# Editing an antibody Fv against an IPT/TIG domain-containing protein

The target was an IPT/TIG domain-containing protein from an unclassified Okeania.

Target sequence: MMIKYQNKCILSVKKADNLMNVYLNADSGEANGTLFGYSTNGLGAAPPNATVDLVPALQGVGGSGKLSIIGANFSGGGSMEVEIVTDGTSHQVVNENLGVFTSKMWSVDIQKN

Starting Fv, with each chain numbered sequentially: VH: QVQLVQSGAEVKKPGASVKVSCKASGYDMTLYYTHWVRQAPGQGLEYMGWILPIVGHTNYAQKFQGRVTMTRDTSISTVYMEVRRLRSDDTAVYYCATDYEDRNVWGQGTLVTVSS VL: DIVMTQSPSSLSASVGDRVTITCRASQNIGSYLHWYQHEPGKAPKLLIYAASKLQGGVTSRFSGSGSGTDFTLTISTLQPEDFATYYCLQLYTEIPTFGGGTKVDIK

All structures and effects described here came from computation, and none was measured experimentally.

## Heavy I54P + light L91V

The first candidate, heavy I54P + light L91V, was strongly disfavored by the calculation, and the starting design remained the reference. Heavy Ile54 in CDR-H2 had rested against target Ile70, and light Leu91 in CDR-L3 against target Phe101. The edited Fv could not be placed reliably, so its contacts were unknown. Proline restricts the backbone and valine has less reach than leucine, so either edit might have disturbed a hydrophobic contact.

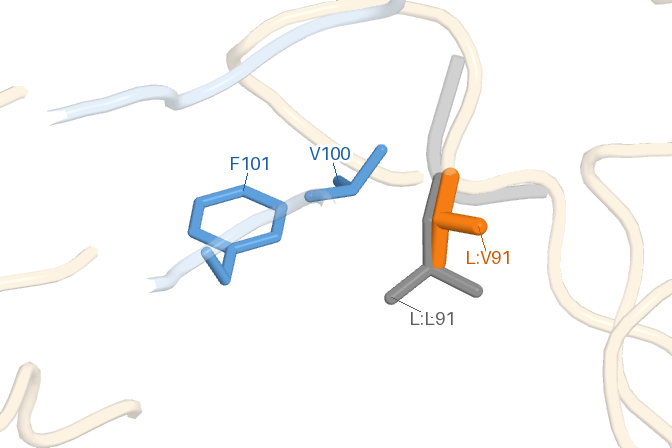
Light L91V laid onto the earlier design's pose near target Val100 and Phe101, with the old side chain gray, the new one orange and target residues blue. Throughout, dashed lines are the polar contacts of just the one model drawn; the text counts only contacts that most of the models share.

## Light Y92Q + T93S

Light Y92Q + T93S was predicted to strengthen binding, and both CDR-L3 edits entered the reference. Light Gln92 kept the hydrogen bond that tyrosine had made with target Gly76, a link between backbones that requires no particular side chain. Light Thr93 had leaned on target Leu43, whereas the smaller serine only grazed target Phe74, Ser75 and Phe101. These contacts did not explain the gain, and neither edit could be credited alone.

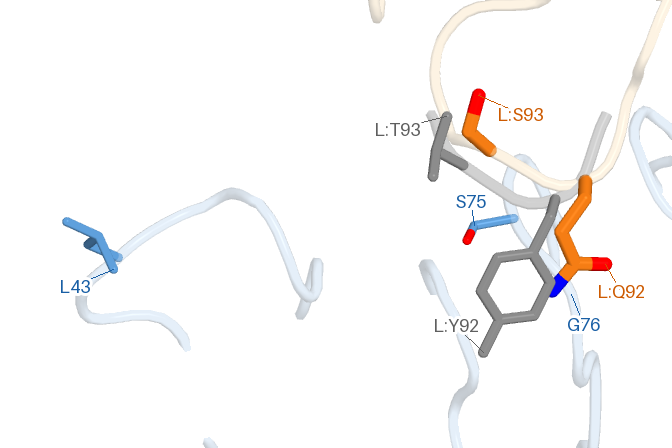
Light Y92Q + T93S with target Leu43, Ser75 and Gly76.

## Heavy Y33F

With heavy Y33F, the Fv was expected to be a much stronger binder, and it became the reference. In CDR-H1, Tyr33 had lain against target Asn73, Phe74, Phe101 and Thr102 and formed a hydrogen bond to the Asn73 backbone. Phenylalanine gave up Asn73, kept the other neighbors and added target Ala72. Elsewhere, heavy His57 gained a hydrogen bond to target Ser39.

A hydroxyl group must shed water to enter an interface, and a hydrogen bond does not always repay that cost. The plain ring probably suited this largely nonpolar site better.

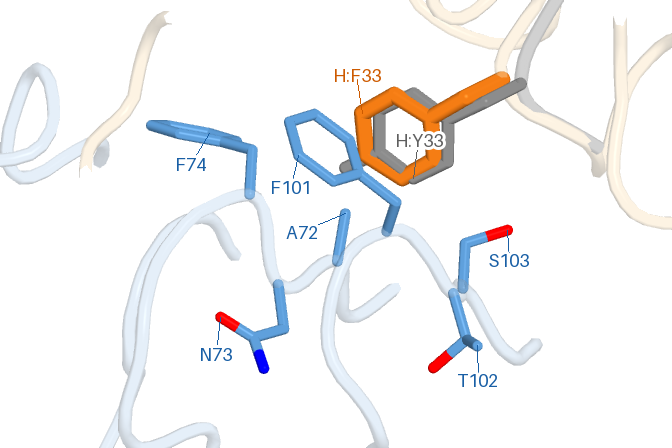
Heavy Y33F among target Ala72, Asn73, Phe74, Phe101, Thr102 and Ser103.

## Heavy G56D

Heavy G56D left predicted binding essentially unchanged and was not kept. Neither glycine nor aspartate at this CDR-H2 position made lasting contact with the target, although neighboring heavy Val55 picked up target Leu19. The added charge was presumably tolerated because it lay outside the contact surface.

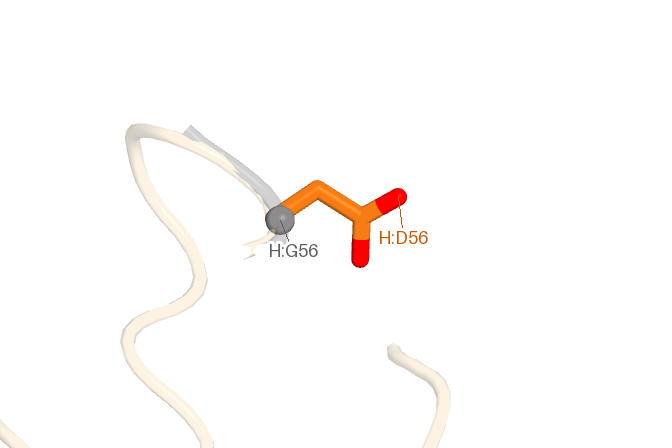
Heavy G56D, with no target residue close enough to be drawn.

## Light Q92L + S93T

The calculation showed no clear preference between light Q92L + S93T and the reference, which was retained. Light Leu92 preserved the backbone bond to target Gly76. Light Thr93, like serine, only skimmed target Phe74 and Ser75, and it also brushed Phe101. Since threonine returned at no evident cost alongside leucine, serine did not appear essential to the earlier gain.

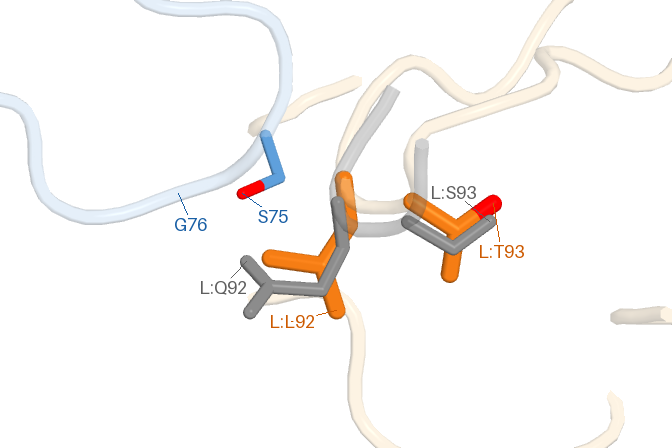
Light Q92L + S93T beside target Ser75 and Gly76.

## Heavy F33W + I54A

The predicted effect of heavy F33W + I54A was strongly negative, and both edits were dropped. Heavy Trp33 still met target Ala72, Phe74 and Phe101 and added a hydrogen bond to the Phe101 backbone, but it lost Thr102. Heavy Ala54 no longer reached target Ile70. The larger ring may have fitted poorly, the shortened side chain may have removed useful hydrophobic contact, or both. The new hydrogen bond did not rescue the pair.

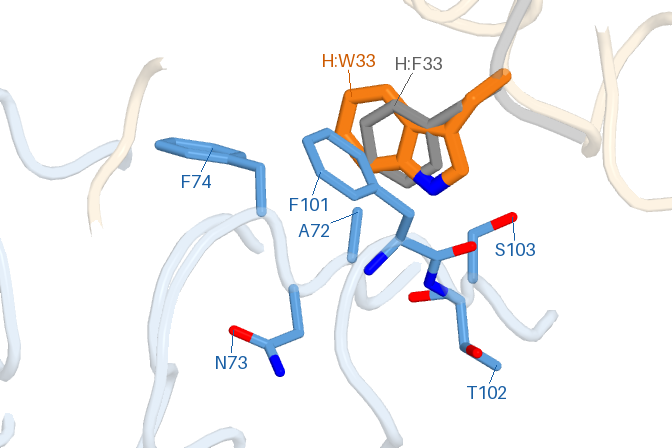
Heavy F33W with target Ala72, Asn73, Phe74, Phe101, Thr102 and Ser103.

## Heavy R103K

Heavy R103K was computed to be neutral, so the reference stood. This CDR-H3 position had no persistent target contact with either side chain. An exchange that conserved the positive charge at such a site probably gave the interface little to respond to.

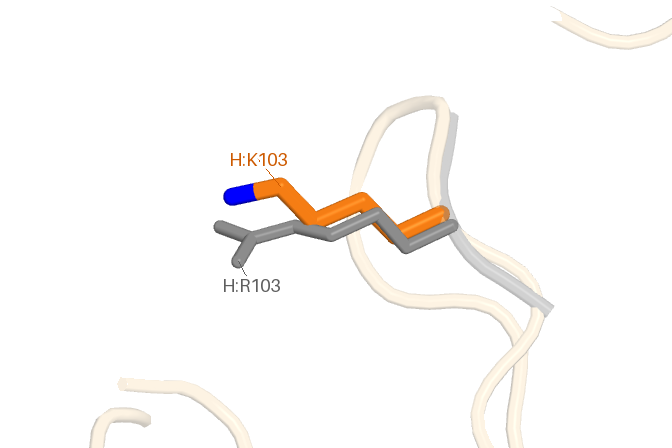
Heavy R103K, with no target residue near enough to appear.

## Light Q92L

On its own, light Q92L made no appreciable difference to predicted binding and was set aside. The backbone bond to target Gly76 again survived the switch from a polar to a nonpolar side chain. Heavy His57 lost its hydrogen bond to target Ser39, which suggested that this bond contributed little.

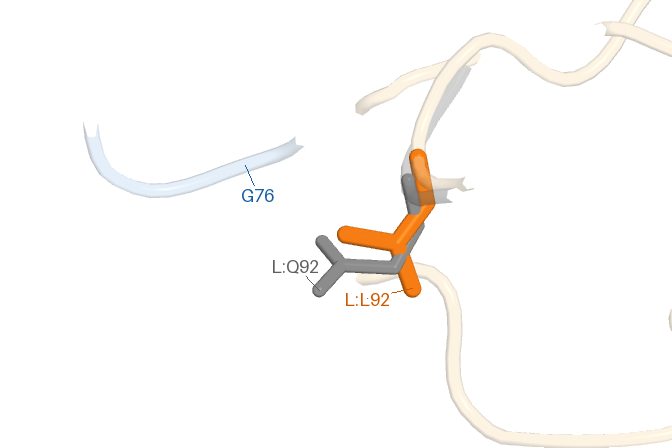
Light Q92L next to target Gly76.

## Heavy W50L

Heavy W50L was predicted to weaken binding greatly, and tryptophan stayed. In CDR-H2, Trp50 had spanned target Phe74 and Phe101, whereas leucine reached only Phe101. The bond from heavy His57 to target Ser39 also disappeared, but the preceding candidate had lost it without penalty. The likelier cause was therefore the removal of a broad aromatic surface able to cover both target rings.

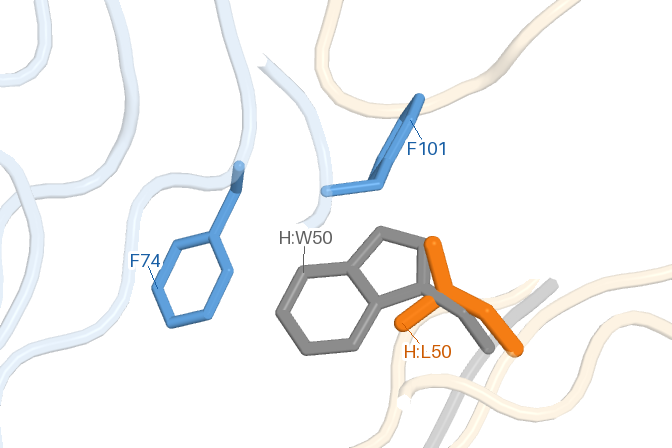
Heavy W50L with target Phe74 and Phe101.

## Light Q92Y

Restoring the original tyrosine through light Q92Y had a negligible predicted effect, and the reference kept glutamine. The backbone bond to target Gly76 persisted, while light Leu91 lost contact with target Val100. Glutamine, leucine and tyrosine thus appeared interchangeable here, as befits a main-chain interaction. The earlier benefit of light Y92Q + T93S remained unexplained.

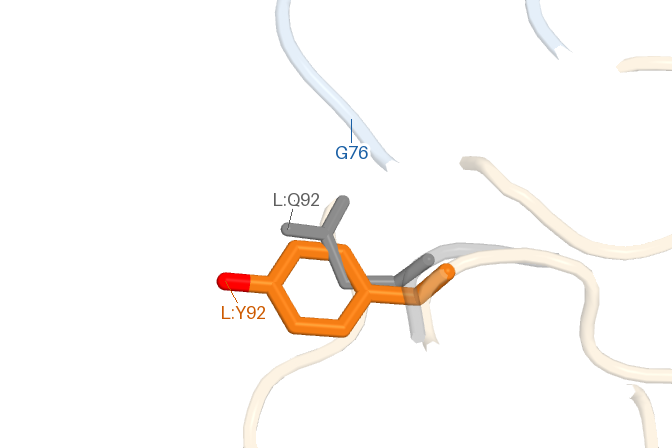
Light Q92Y beside target Gly76.

## Heavy L52P

The candidate carrying heavy L52P was expected to be a far weaker binder and was discarded. Heavy Leu52 in CDR-H2 had sat against target Ser103, whereas proline made only glancing contact with target Leu19. Although heavy Pro53 gained target Ala72, heavy Phe33 lost target Thr102, heavy Val55 lost target Ile70, and heavy His57 lost target Leu19. Such widespread changes suggested that a second consecutive proline had reshaped the loop and displaced its neighbors.

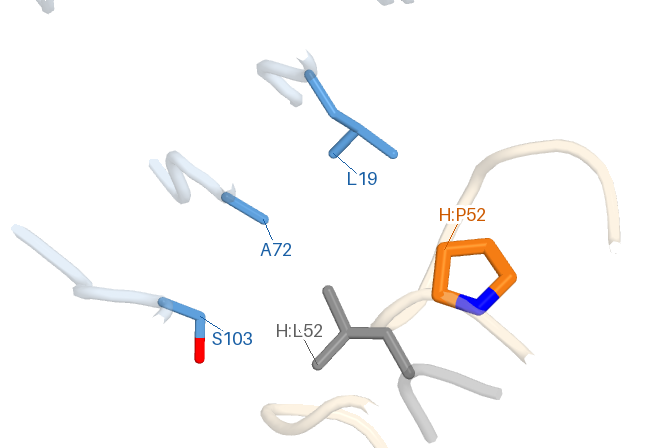
Heavy L52P with target Leu19, Ala72 and Ser103.

## Light E94T

Light E94T was neither favored nor disfavored by the calculation, and it was not adopted. Light Glu94 in CDR-L3 had contacted target Asn41 and Phe74. Threonine retained only Phe74, and light Leu91 slipped away from target Val100. Neither the negative charge nor the reach to target Asn41 seemed necessary.

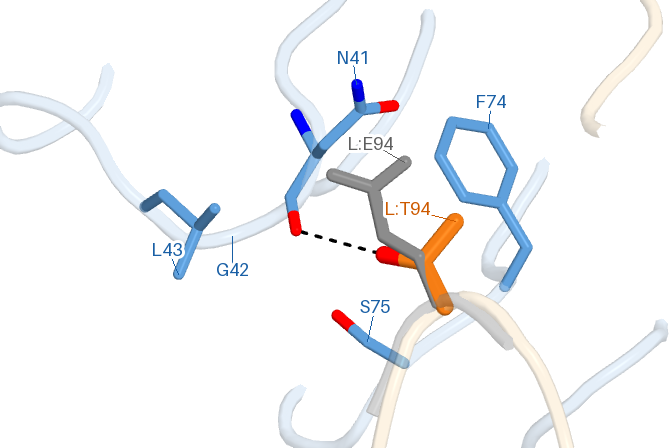
Light E94T near target Asn41, Gly42, Leu43, Phe74 and Ser75.

## Light S93K

Predicted binding stayed about level with light S93K, leaving the reference unchanged. Serine had grazed target Phe74 and Ser75, and lysine made similarly faint contact with Gly42 and Ser75. Light Gln92 gained a backbone hydrogen bond to target Ser75, while light Leu91 lost target Val100. The position appeared peripheral enough to accept a long, charged side chain.

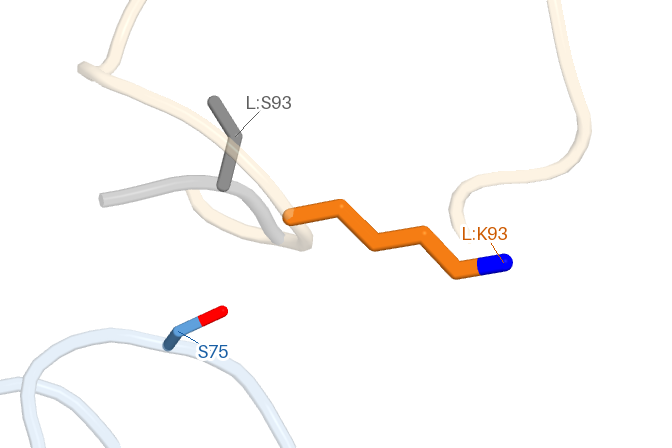
Light S93K beside target Ser75.

## Heavy H57L

Heavy H57L was expected to bind about as well as the reference and was not carried forward. Histidine in this CDR-H2 position had touched target Leu19 and Phe74 and formed the hydrogen bond to Ser39. Leucine kept only Phe74, while heavy Val55 took up contact with target Leu19, possibly in compensation. Once more, the bond to target Ser39 looked dispensable.

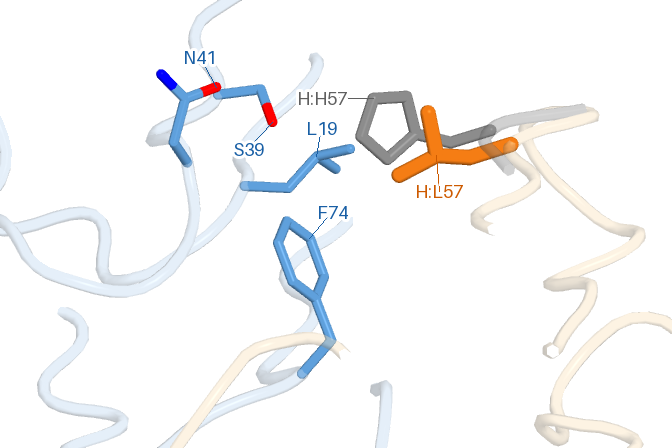
Heavy H57L with target Leu19, Ser39, Asn41 and Phe74.

## Heavy F33N + light L91S

Heavy F33N + light L91S was computed to be highly unfavorable, and neither edit was kept. In the reference, heavy Phe33 lay against target Ala72, Phe74, Phe101 and Thr102, and light Leu91 against target Val100 and Phe101. No trustworthy arrangement emerged for the edited complex. Smaller polar side chains probably stripped hydrophobic cover from target Phe101, although the separate effects of the edits could not be resolved.

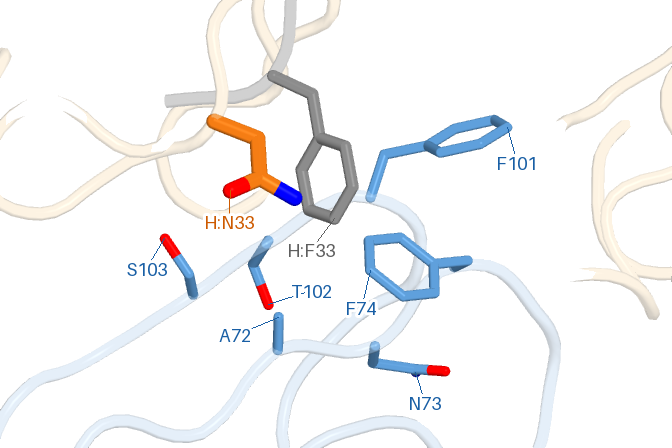
Heavy F33N with target Ala72, Asn73, Phe74, Phe101, Thr102 and Ser103.

## Heavy Y32V

The computed effect of heavy Y32V was close to nil, and tyrosine was retained. Both side chains at this CDR-H1 position only brushed target Ser103, which may explain why the ring was expendable. Elsewhere, light Leu91 gained a hydrogen bond between its backbone and that of target Gly76, and heavy Val55 lost target Ile70.

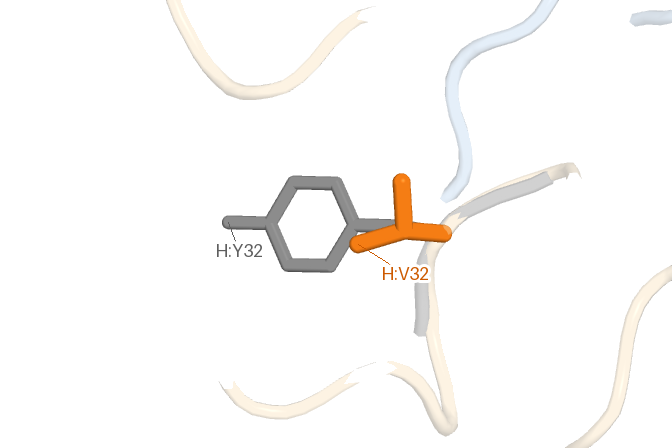
Heavy Y32V, with no target residue within drawing distance.

## The final design: heavy Y33F + light Y92Q + light T93S

The best design overall had this sequence: VH: QVQLVQSGAEVKKPGASVKVSCKASGYDMTLYFTHWVRQAPGQGLEYMGWILPIVGHTNYAQKFQGRVTMTRDTSISTVYMEVRRLRSDDTAVYYCATDYEDRNVWGQGTLVTVSS VL: DIVMTQSPSSLSASVGDRVTITCRASQNIGSYLHWYQHEPGKAPKLLIYAASKLQGGVTSRFSGSGSGTDFTLTISTLQPEDFATYYCLQLQSEIPTFGGGTKVDIK

It was expected to be a much stronger binder than the starting Fv, and its interface was predicted with moderate confidence.

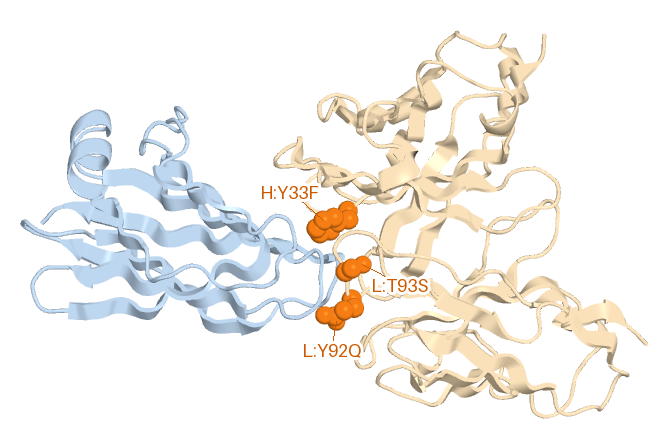
The whole final complex, with the target pale blue, the binder pale orange and the side chains that differ from the start as orange spheres.

## What this target wanted from a binder

The predictions favored a largely hydrophobic enclosure around target Phe74 and Phe101. Heavy Phe33 and Trp50 contacted both rings, while heavy His35, light Leu91 and light Pro96 also bordered target Phe101. The clearest preferences were for phenylalanine over tyrosine at heavy 33, tryptophan over leucine at heavy 50, and leucine over proline at heavy 52. Keeping heavy Ile54 against target Ile70 and leucine at light 91 also appeared prudent, although that evidence came only from paired edits.

Backbone hydrogen bonds joined heavy Leu31 to target Ser103 and light 92 to target Gly76, and the latter survived every side chain tried there. On the final design, the substitutions tested at light 92 to 94 and heavy 32, 56, 57 and 103 were tolerated without predicted gain.

The calculation disfavored candidates that put proline at heavy 52 or 54, shrank the side chains around target Phe101, or combined a bulkier heavy 33 with a shorter heavy 54. Overall, it appeared to favor well-fitted nonpolar surface and an undisturbed CDR-H2 loop over additional hydrogen bonds.